The target was a restriction endonuclease from an unclassified member of the Eubacteriales.

Target sequence: MDGREFERFCAMLLQKNGFTKVQLTQASGDQGVDILAEKGGVQYAIQCKCYSSDLGNTPVQEVNAGRMIYGRHVGVVMTNRYFTRGAKEAAAQTNVLLWDRDTMKDFMRNI

Starting binder, a nanobody numbered sequentially from its first residue: QVQLQESGGGLVQPGGSLRLSCAASGTTFNSDLTGWYRQAPGKERELVASIFDPDIASYAESVEGRFTISRDNVKNTLYLQMNSLKPEDTAMYYCRDFYTDSWGQGTQVTVSS

In silico complex, binder last:
């Protein structure tokens, strides 16, 4: 699966789930943020990861730094997999939400 | 322009199974996102299942655990395996390619004793 295709899929899911001002950032390396979006007055900075295994804490740290650079309220890691305990612990200490495979399946119900 | 053709519908008893197929012609499926909708008489068309790439599939609550969506990119075909069918599953079933917003003509599924 192409990482850019996964990012476009995630953006479409957000649009169908009530997010507005959904914007893809520049390709790869853009401060750990792939998508900018808003919902209910909250501004999101989102990193999309399409991996073959569960995600550790590194994407959480990356998007948290990236959300601060983009001046956003909340960071998010979206993935087609699940998160390790370490990732969950890191997210609990930051303004980062973890949207795993099950969350993505819920979003897909509204397309 | 992609042309979509559903097949595999029919009359089946409650508890039975059917496998729907959706063949793409004219070109391949143009997106990684494809799905099945259904429309019962007097009701609006509803999403039954969708699949992004072979990796992620999503289902309506009413069919989860009973239906399985799959895709064969070599045969350029989308499938819906329907098990434990109920009278409530009676509907015209349509496939969709979300990229082109293309729809098939539909295949009728009727579940009755």
């Amino acid at each position: 699966m192409d990482g850019r295709e996964f990012e476009r899929f995630c953006a479409m899911l957000l649009q169908k789930n009530g997010f507005t001002k959904v914007q893809l950032t520049q390709a790869s390396g853009d401060q750990g943020v792939d998508i900018l979006a808003e919902k209910g007055g909250v501004q999101y900075a989102i990193q999309c990861k399409c991996y073959s295994s569960d995600l550790g804490n590194t994407p959480v740290q990356e998007v948290n730094a990236g959300r601060m650079i983009y001046g956003r309220h909340v960071g998010v890691v979206m993935t087609n997999r699940y998160f390790t305990r370490g990732a969950k612990e890191a997210a609990a200490q930051t303004n980062v939400l973890l949207w795993d495979r099950d969350t993505m399946k819920d979003f897909m119900r509204n397309i | 322009q992609v042309q979509l053709q559903e097949s595999g519908g029919g009359l089946v008893q409650p508890g039975g199974s059917l496998r729907l197929s959706c063949a793409a012609s004219g070109t391949t499926f143009n997106s990684d996102l494809t799905g099945w909708y259904r429309q019962a008489p007097g009701k609006e068309r509803e999403l039954v299942a969708s699949i992004f790439d072979p990796d992620i599939a999503s289902y309506a609550e009413s069919v989860e655990g009973r239906f399985t969506i799959s895709r064969d990119n070599v045969k350029n075909t989308l499938y819906l395996q329907m098990n434990s069918l109920k009278p409530e599953d009676t509907a015209m079933y349509y496939c969709r390619d979300f990229y082109t917003d293309s729809w098939g003509q539909g295949t009728q599924v009727t579940v009755s004793s």

Every structure and every binding effect described here was computed; none was measured in the laboratory.

## Mutant 1: S58W

Ser58 sat in the binder's CDR2. Its side chain hydrogen-bonded to the backbone of target Lys105 and rested against Lys105 and Met108, both on a helix. The substitution replaced this small polar residue with a large aromatic one.

Given S58W, the binder would likely bind the target much worse, so the starting design remained the current lead. The model found no reliable placement for the mutant, and hence no contacts to compare. Tryptophan's bulk was probably too great for a space that had held serine.

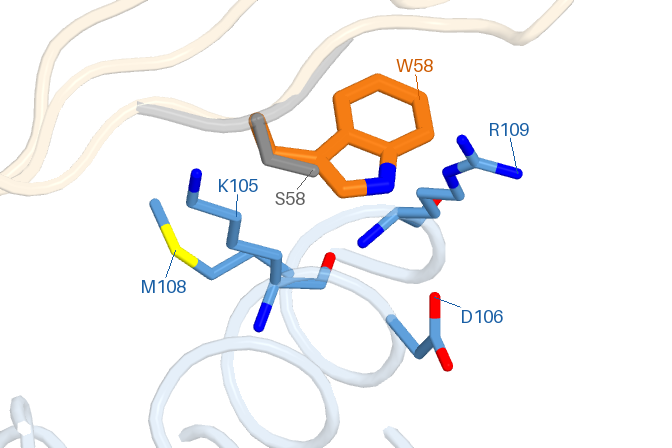
S58W laid onto the earlier design's pose, with the old side chain in gray, the new one in orange and target residues Lys105, Asp106, Met108 and Arg109 in blue. Only one of the repeated predictions is pictured each time, with dashes for its possible hydrogen bonds; the text counts only contacts that most of the models share.

## Mutant 2: L33Y

Leu33, in CDR1, lay against target Phe9, Met12 and Ile111, an oily group. Tyrosine is also largely hydrophobic, but it is bigger and carries a hydroxyl group.

With L33Y adopted, the binder was predicted to hold the target far more loosely, and the current lead was unchanged. Again the model did not settle on a binding arrangement. The larger, partly polar side chain probably suited this greasy contact poorly.

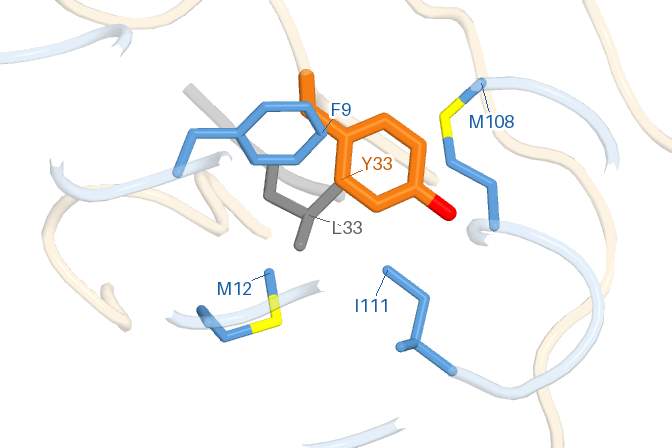
L33Y beside target residues Phe9, Met12, Met108 and Ile111.

## Mutant 3: I56V

Ile56, in CDR2, packed against target Arg101, Lys105 and Met108, along one helix. Valine keeps the branched, oily character but is one carbon shorter.

Predicted outcome for I56V: a large loss of affinity. The starting design stayed in place as the current lead. No dependable pose emerged, so the lost contacts could not be traced individually; the shorter side chain may simply have filled the space less well.

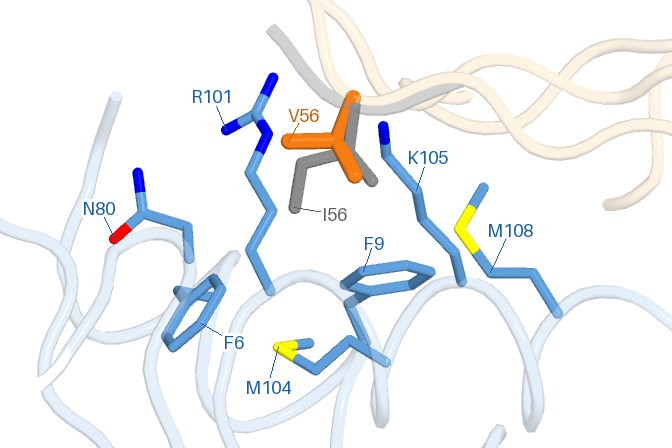
I56V laid onto the earlier design's pose, near target residues Phe6, Phe9, Asn80, Arg101, Met104, Lys105 and Met108.

## Mutant 4: L33T, S58L and F98L

This mutant combined three substitutions. Leu33 touched target Phe9, Met12 and Ile111; Ser58 hydrogen-bonded to the Lys105 backbone and packed on Lys105 and Met108; Phe98, in CDR3, packed on Ile111. Threonine made position 33 more polar, while leucine made 58 oilier and 98 smaller.

Given all three, the binder would likely bind the target much worse, and none was carried forward. The model gave no trustworthy pose. The more polar residue at 33 may have contributed, but the combination cannot show which substitution was responsible.

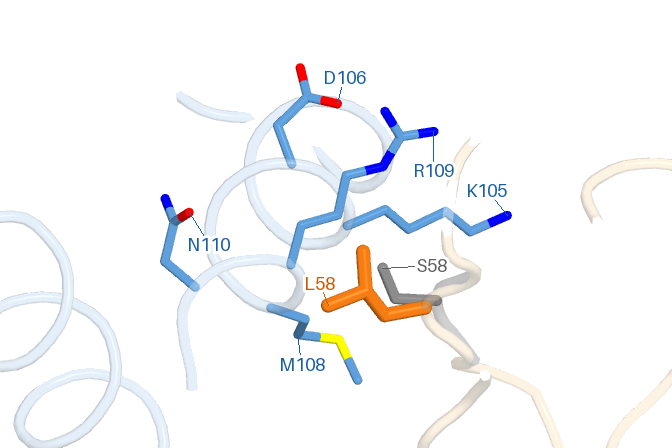
S58L laid onto the earlier design's pose, near target residues Lys105, Asp106, Met108, Arg109 and Asn110.

## Mutant 5: F52Y

Phe52, in CDR2, packed on target Met1, Phe6 and Phe9. Tyrosine preserves the aromatic ring and adds a hydroxyl group.

With F52Y adopted, the binder was predicted to hold the target about as before, and the current lead was kept. Tyr52 touched the same three residues, and binder Ile56 additionally reached target Met104. The retained ring probably explains why so little changed.

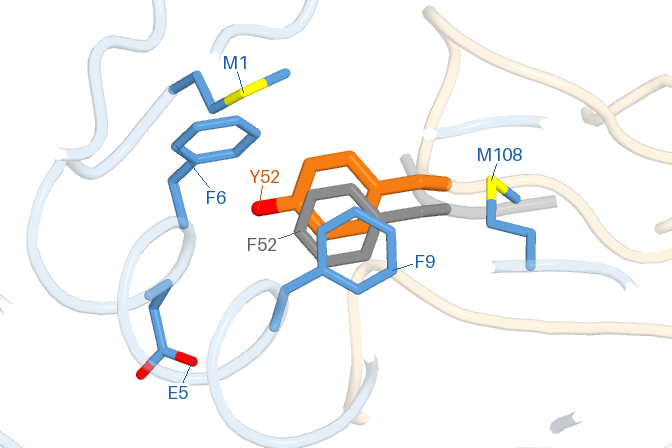
F52Y beside target residues Met1, Glu5, Phe6, Phe9 and Met108.

## Mutant 6: L33I, I51K and F98P

Here Leu33, packed on target Phe9, Met12 and Ile111, became isoleucine. Ile51, a CDR2 residue that only grazed Met108, became lysine. Phe98, packed on Ile111, became proline.

Predicted outcome for the combination: no real change in affinity. It was not carried forward. Ile33 kept Phe9 and Met12 but lost Ile111; Lys51 still grazed Met108; Pro98 made only light contact with Met12, Lys16 and Ile111. Elsewhere, binder Ser50 hydrogen-bonded through its side chain to the Met108 backbone and packed on Ile111, and Tyr99 packed on Met12, while the salt bridge between binder Glu64 and target Arg109 disappeared. These gains and losses may have balanced.

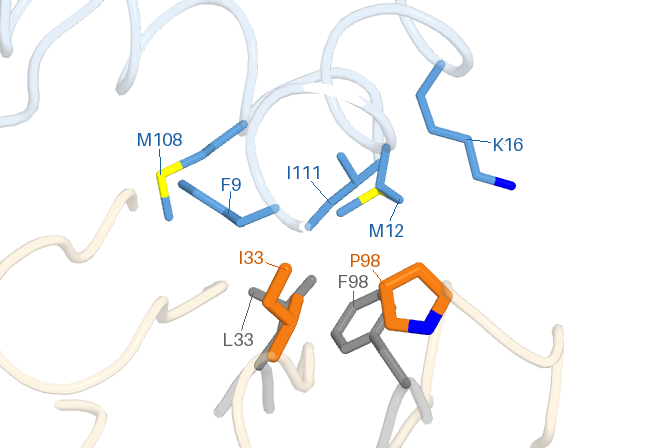
L33I and F98P beside target residues Phe9, Met12, Lys16, Met108 and Ile111.

## Mutant 7: S31G

Ser31, in CDR1, had no steady contact with the target. Its neighbor Asp32, however, lay near target Glu5, placing two negative charges close together. The substitution removed the serine side chain.

Given S31G, the binder would likely bind the target better, and the mutant became the current lead. Gly31 brushed Glu5, Asp32 no longer sat beside that residue, and binder Tyr99 now packed on target Arg8. Relief of the repulsion between like charges is a plausible reason.

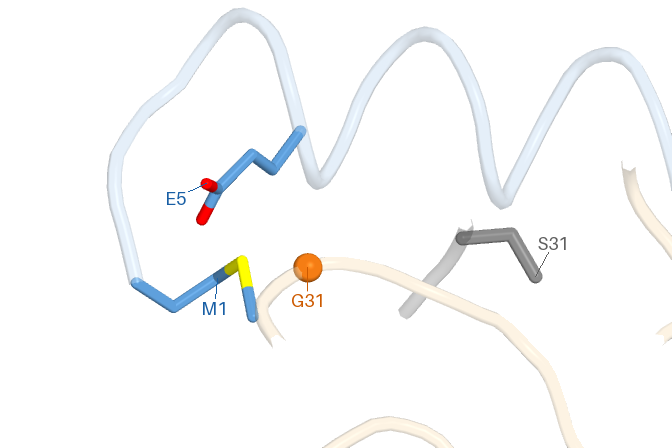
S31G in its new pose with the old binder laid onto it, near target residues Met1 and Glu5.

## Mutant 8: A57S

Ala57, in CDR2, only skimmed target Lys105 and Met108. Serine is slightly larger and polar.

With A57S adopted, the binder was predicted to hold the target about as before, so the S31G design remained the current lead. Ser57 made the same faint contacts. A small change at so marginal a contact probably had little to act on.

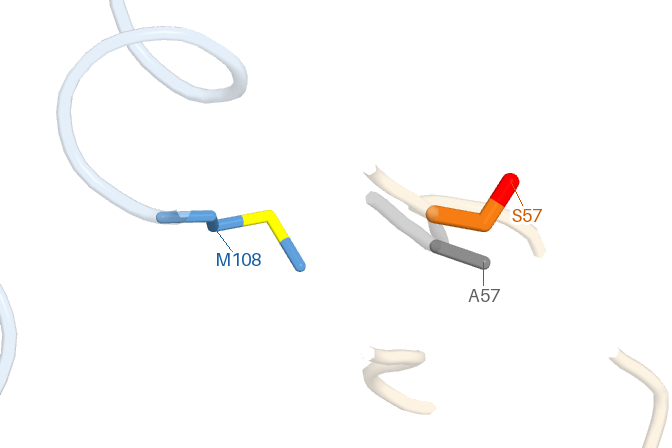
A57S beside target residue Met108.

## Mutant 9: F98V

In the current lead, Phe98 still packed on target Ile111. Valine is also hydrophobic but much smaller, with no aromatic ring.

Predicted outcome for F98V: a gain of affinity. The substitution was carried forward, joining S31G. Val98 itself touched Ile111 only lightly, but binder Asp32 now formed a salt bridge with target Arg8. That attraction between opposite charges may have outweighed the lost packing.

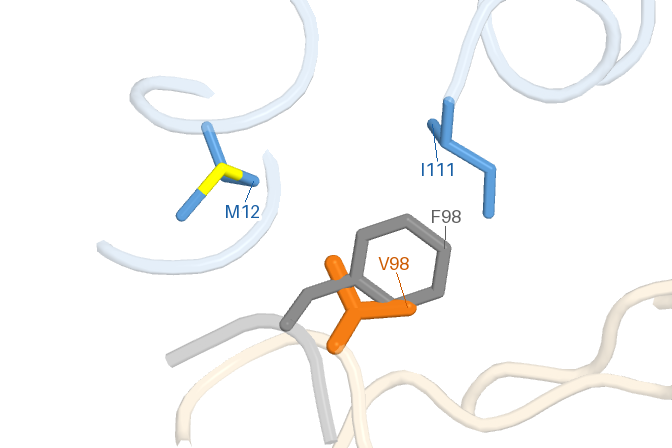
F98V beside target residues Met12 and Ile111.

## Mutant 10: D32H, I56L and S58V

Three substitutions were combined. Asp32 held the salt bridge with target Arg8; Ile56 packed on Arg101, Lys105 and Met108; Ser58 hydrogen-bonded to the Lys105 backbone and packed on Lys105 and Met108.

Given all three, the binder would likely bind the target much better, and the mutant became the current lead. His32 had no steady contact. Leu56 packed on Phe9, Asn80, Met104 and Met108, and Val58 on Lys105, Met108 and Arg109. Binder Arg96 gained a side-chain hydrogen bond to the Ile111 backbone, Val98 packed on Ile111, and Asp55 packed on Arg101. In exchange, Phe52 lost Phe6, while the backbone hydrogen bonds from Asp55 to Arg101 and from Tyr59 to Arg109 were broken. Broader hydrophobic packing probably helped, but the three contributions cannot be separated.

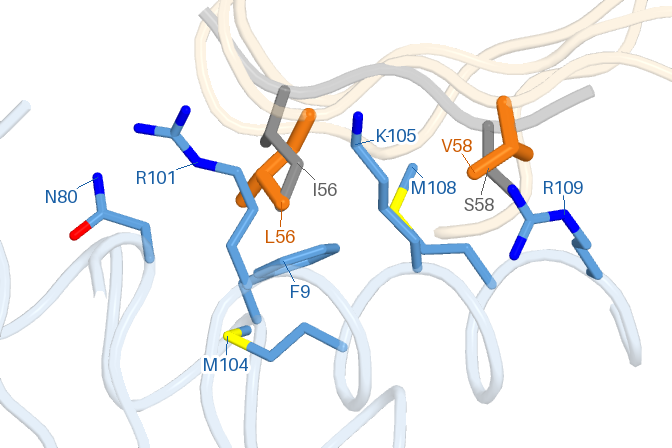
I56L and S58V beside target residues Phe9, Asn80, Arg101, Met104, Lys105, Met108 and Arg109.

## Mutant 11: D55Y

Asp55, in CDR2, packed on target Arg101 and formed a salt bridge with it. Tyrosine removed the negative charge and introduced an aromatic ring.

With D55Y adopted, the binder was predicted to hold the target about as before, and the current lead stood. Tyr55 still packed on Arg101, without the salt bridge. Contact with the larger side chain may have compensated for the lost charge pairing.

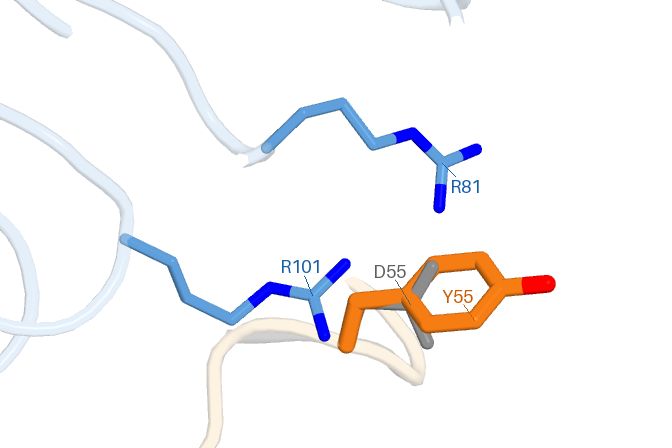
D55Y beside target residues Arg81 and Arg101.

## Mutant 12: F52Q, Y59G and R96S

Phe52 packed on target Met1 and Phe9, and Tyr59 grazed Arg109. Arg96, in CDR3, hydrogen-bonded through its side chain to the Ile111 backbone, although it also lay near the like-charged Lys16. All three residues were replaced together.

Predicted outcome for the combination: a loss of affinity. It was not carried forward. Gln52 and Gly59 kept their predecessors' contacts, but Ser96 had none that was steady, and binder Leu56 no longer packed on Met104. The missing hydrogen bond at 96 is a likely factor, though not one this mutant isolated.

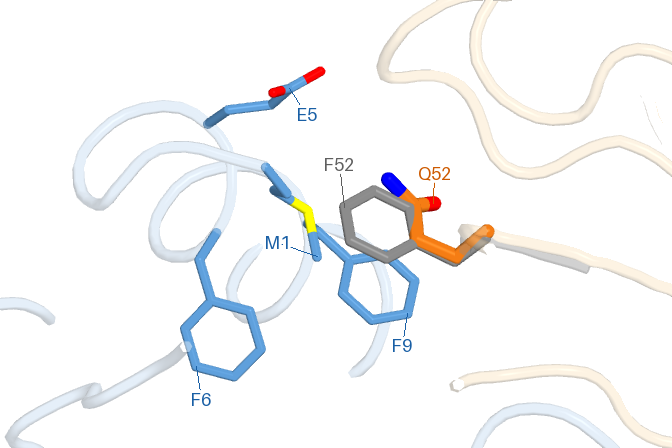
F52Q beside target residues Met1, Glu5, Phe6 and Phe9.

## Mutant 13: N30R, F52Y and L56N

Asn30, in CDR1, brushed target Glu5; Phe52 packed on Met1 and Phe9; Leu56 packed on Phe9, Asn80, Met104 and Met108. The substitutions introduced a positive charge at 30, a hydroxyl group at 52 and a polar amide at 56.

Given all three, the binder would likely bind the target much worse, and the current lead was retained. Arg30 and Tyr52 kept the earlier contacts, but Asn56 only grazed Met1, Asn80, Arg101 and Met108. Binder Leu33 lost Phe9, and Asp55 exchanged its packing and salt bridge with Arg101 for a backbone hydrogen bond to the same residue. A polar side chain at 56 was probably a poor match for the oily surface, but the effects remained entangled.

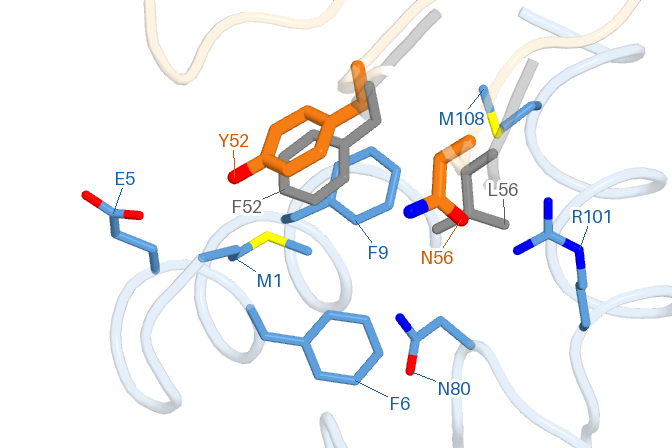
L56N and F52Y beside target residues Met1, Glu5, Phe6, Phe9, Asn80, Arg101 and Met108.

## Mutant 14: L33N

Leu33 continued to pack on target Phe9, Met12 and Ile111. Asparagine is of similar size but strongly polar.

With L33N adopted, the binder was predicted to hold the target far more loosely, and the substitution was dropped. Asn33 kept only Phe9. Binder Arg96 lost its hydrogen bond to Ile111 and Val98 its packing there, while Asp53 gained contact with Met1. A polar group among hydrophobic neighbors was the likely problem.

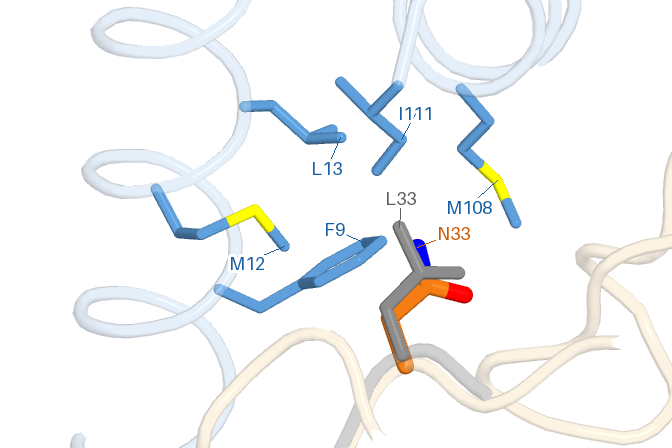
L33N beside target residues Phe9, Met12, Leu13, Met108 and Ile111.

## Mutant 15: R96D

Arg96 hydrogen-bonded to the backbone of target Ile111 and lay near Lys16. Aspartate is shorter and reverses the charge.

Predicted outcome for R96D: a large loss of affinity. The current lead did not change. Asp96 made no steady contact, binder Leu33 lost Ile111, and Leu47 lost its packing on Arg109. The shorter side chain probably could not replace arginine's hydrogen bond.

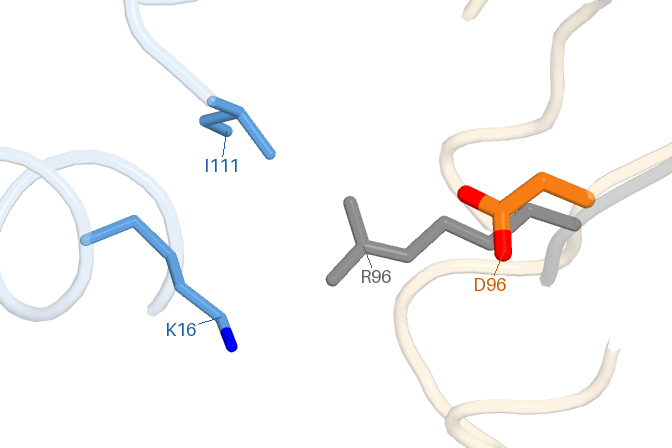
R96D beside target residues Lys16 and Ile111.

## Mutant 16: L56F

Leu56 packed on target Phe9, Asn80, Met104 and Met108. Phenylalanine is larger and aromatic but remains hydrophobic.

Given L56F, the binder would likely bind the target no differently, and leucine was kept. Phe56 retained all four contacts and added Phe6 and Arg101; binder Phe52 also packed on Glu5, while Leu33 lost Phe9. The wider contact may have been offset by that loss.

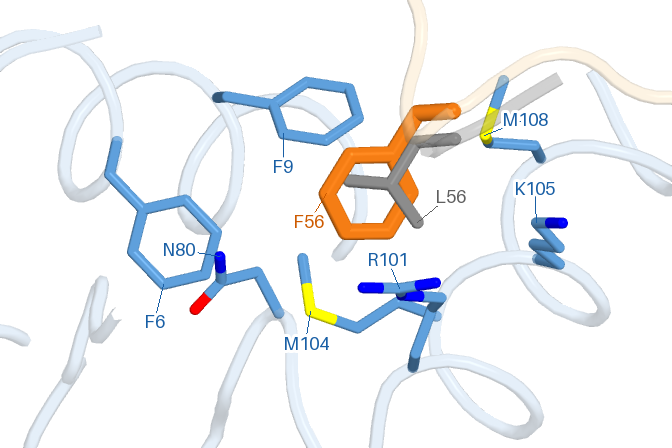
L56F beside target residues Phe6, Phe9, Asn80, Arg101, Met104, Lys105 and Met108.

## The best design

The best design overall was the one reached with mutant 10. It carried S31G, D32H, I56L, S58V and F98V, and was predicted to bind far better than the starting nanobody.

Final binder sequence: QVQLQESGGGLVQPGGSLRLSCAASGTTFNGHLTGWYRQAPGKERELVASIFDPDLAVYAESVEGRFTISRDNVKNTLYLQMNSLKPEDTAMYYCRDVYTDSWGQGTQVTVSS

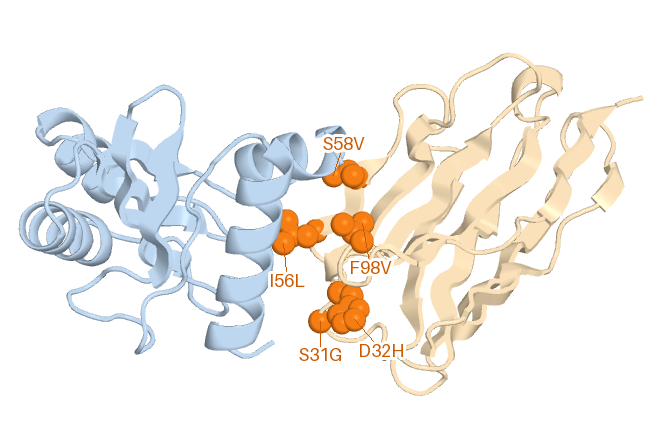
The whole final complex, with the target in pale blue, the binder in pale orange and the side chains that differ from the start as orange spheres.

## What this target wants from a binder

The predictions favored a hydrophobic core set against target Phe9, Met12, Met104, Met108 and Ile111. Position 33 needed an oily side chain of moderate size: leucine served well, while tyrosine and asparagine were each predicted to be very costly. Position 56 favored leucine or phenylalanine; valine was costly in the starting design, and asparagine appeared in a combination that fared badly.

At position 58, tryptophan is best avoided. Valine belonged to the most favorable combination, but its own share is unknown. Position 98 favored valine over phenylalanine. Position 52 tolerated tyrosine in place of phenylalanine when tested alone, whereas glutamine was never isolated.

Polar contacts mattered around this core. Arginine at 96 reached the Ile111 backbone, and aspartate there was predicted to be harmful. Position 55 accepted either aspartate or tyrosine against Arg101. Glycine at 31 was favored, perhaps because it moved Asp32 away from Glu5, so negative charge near that residue is a reasonable thing to avoid. The value of histidine at 32 remains unresolved.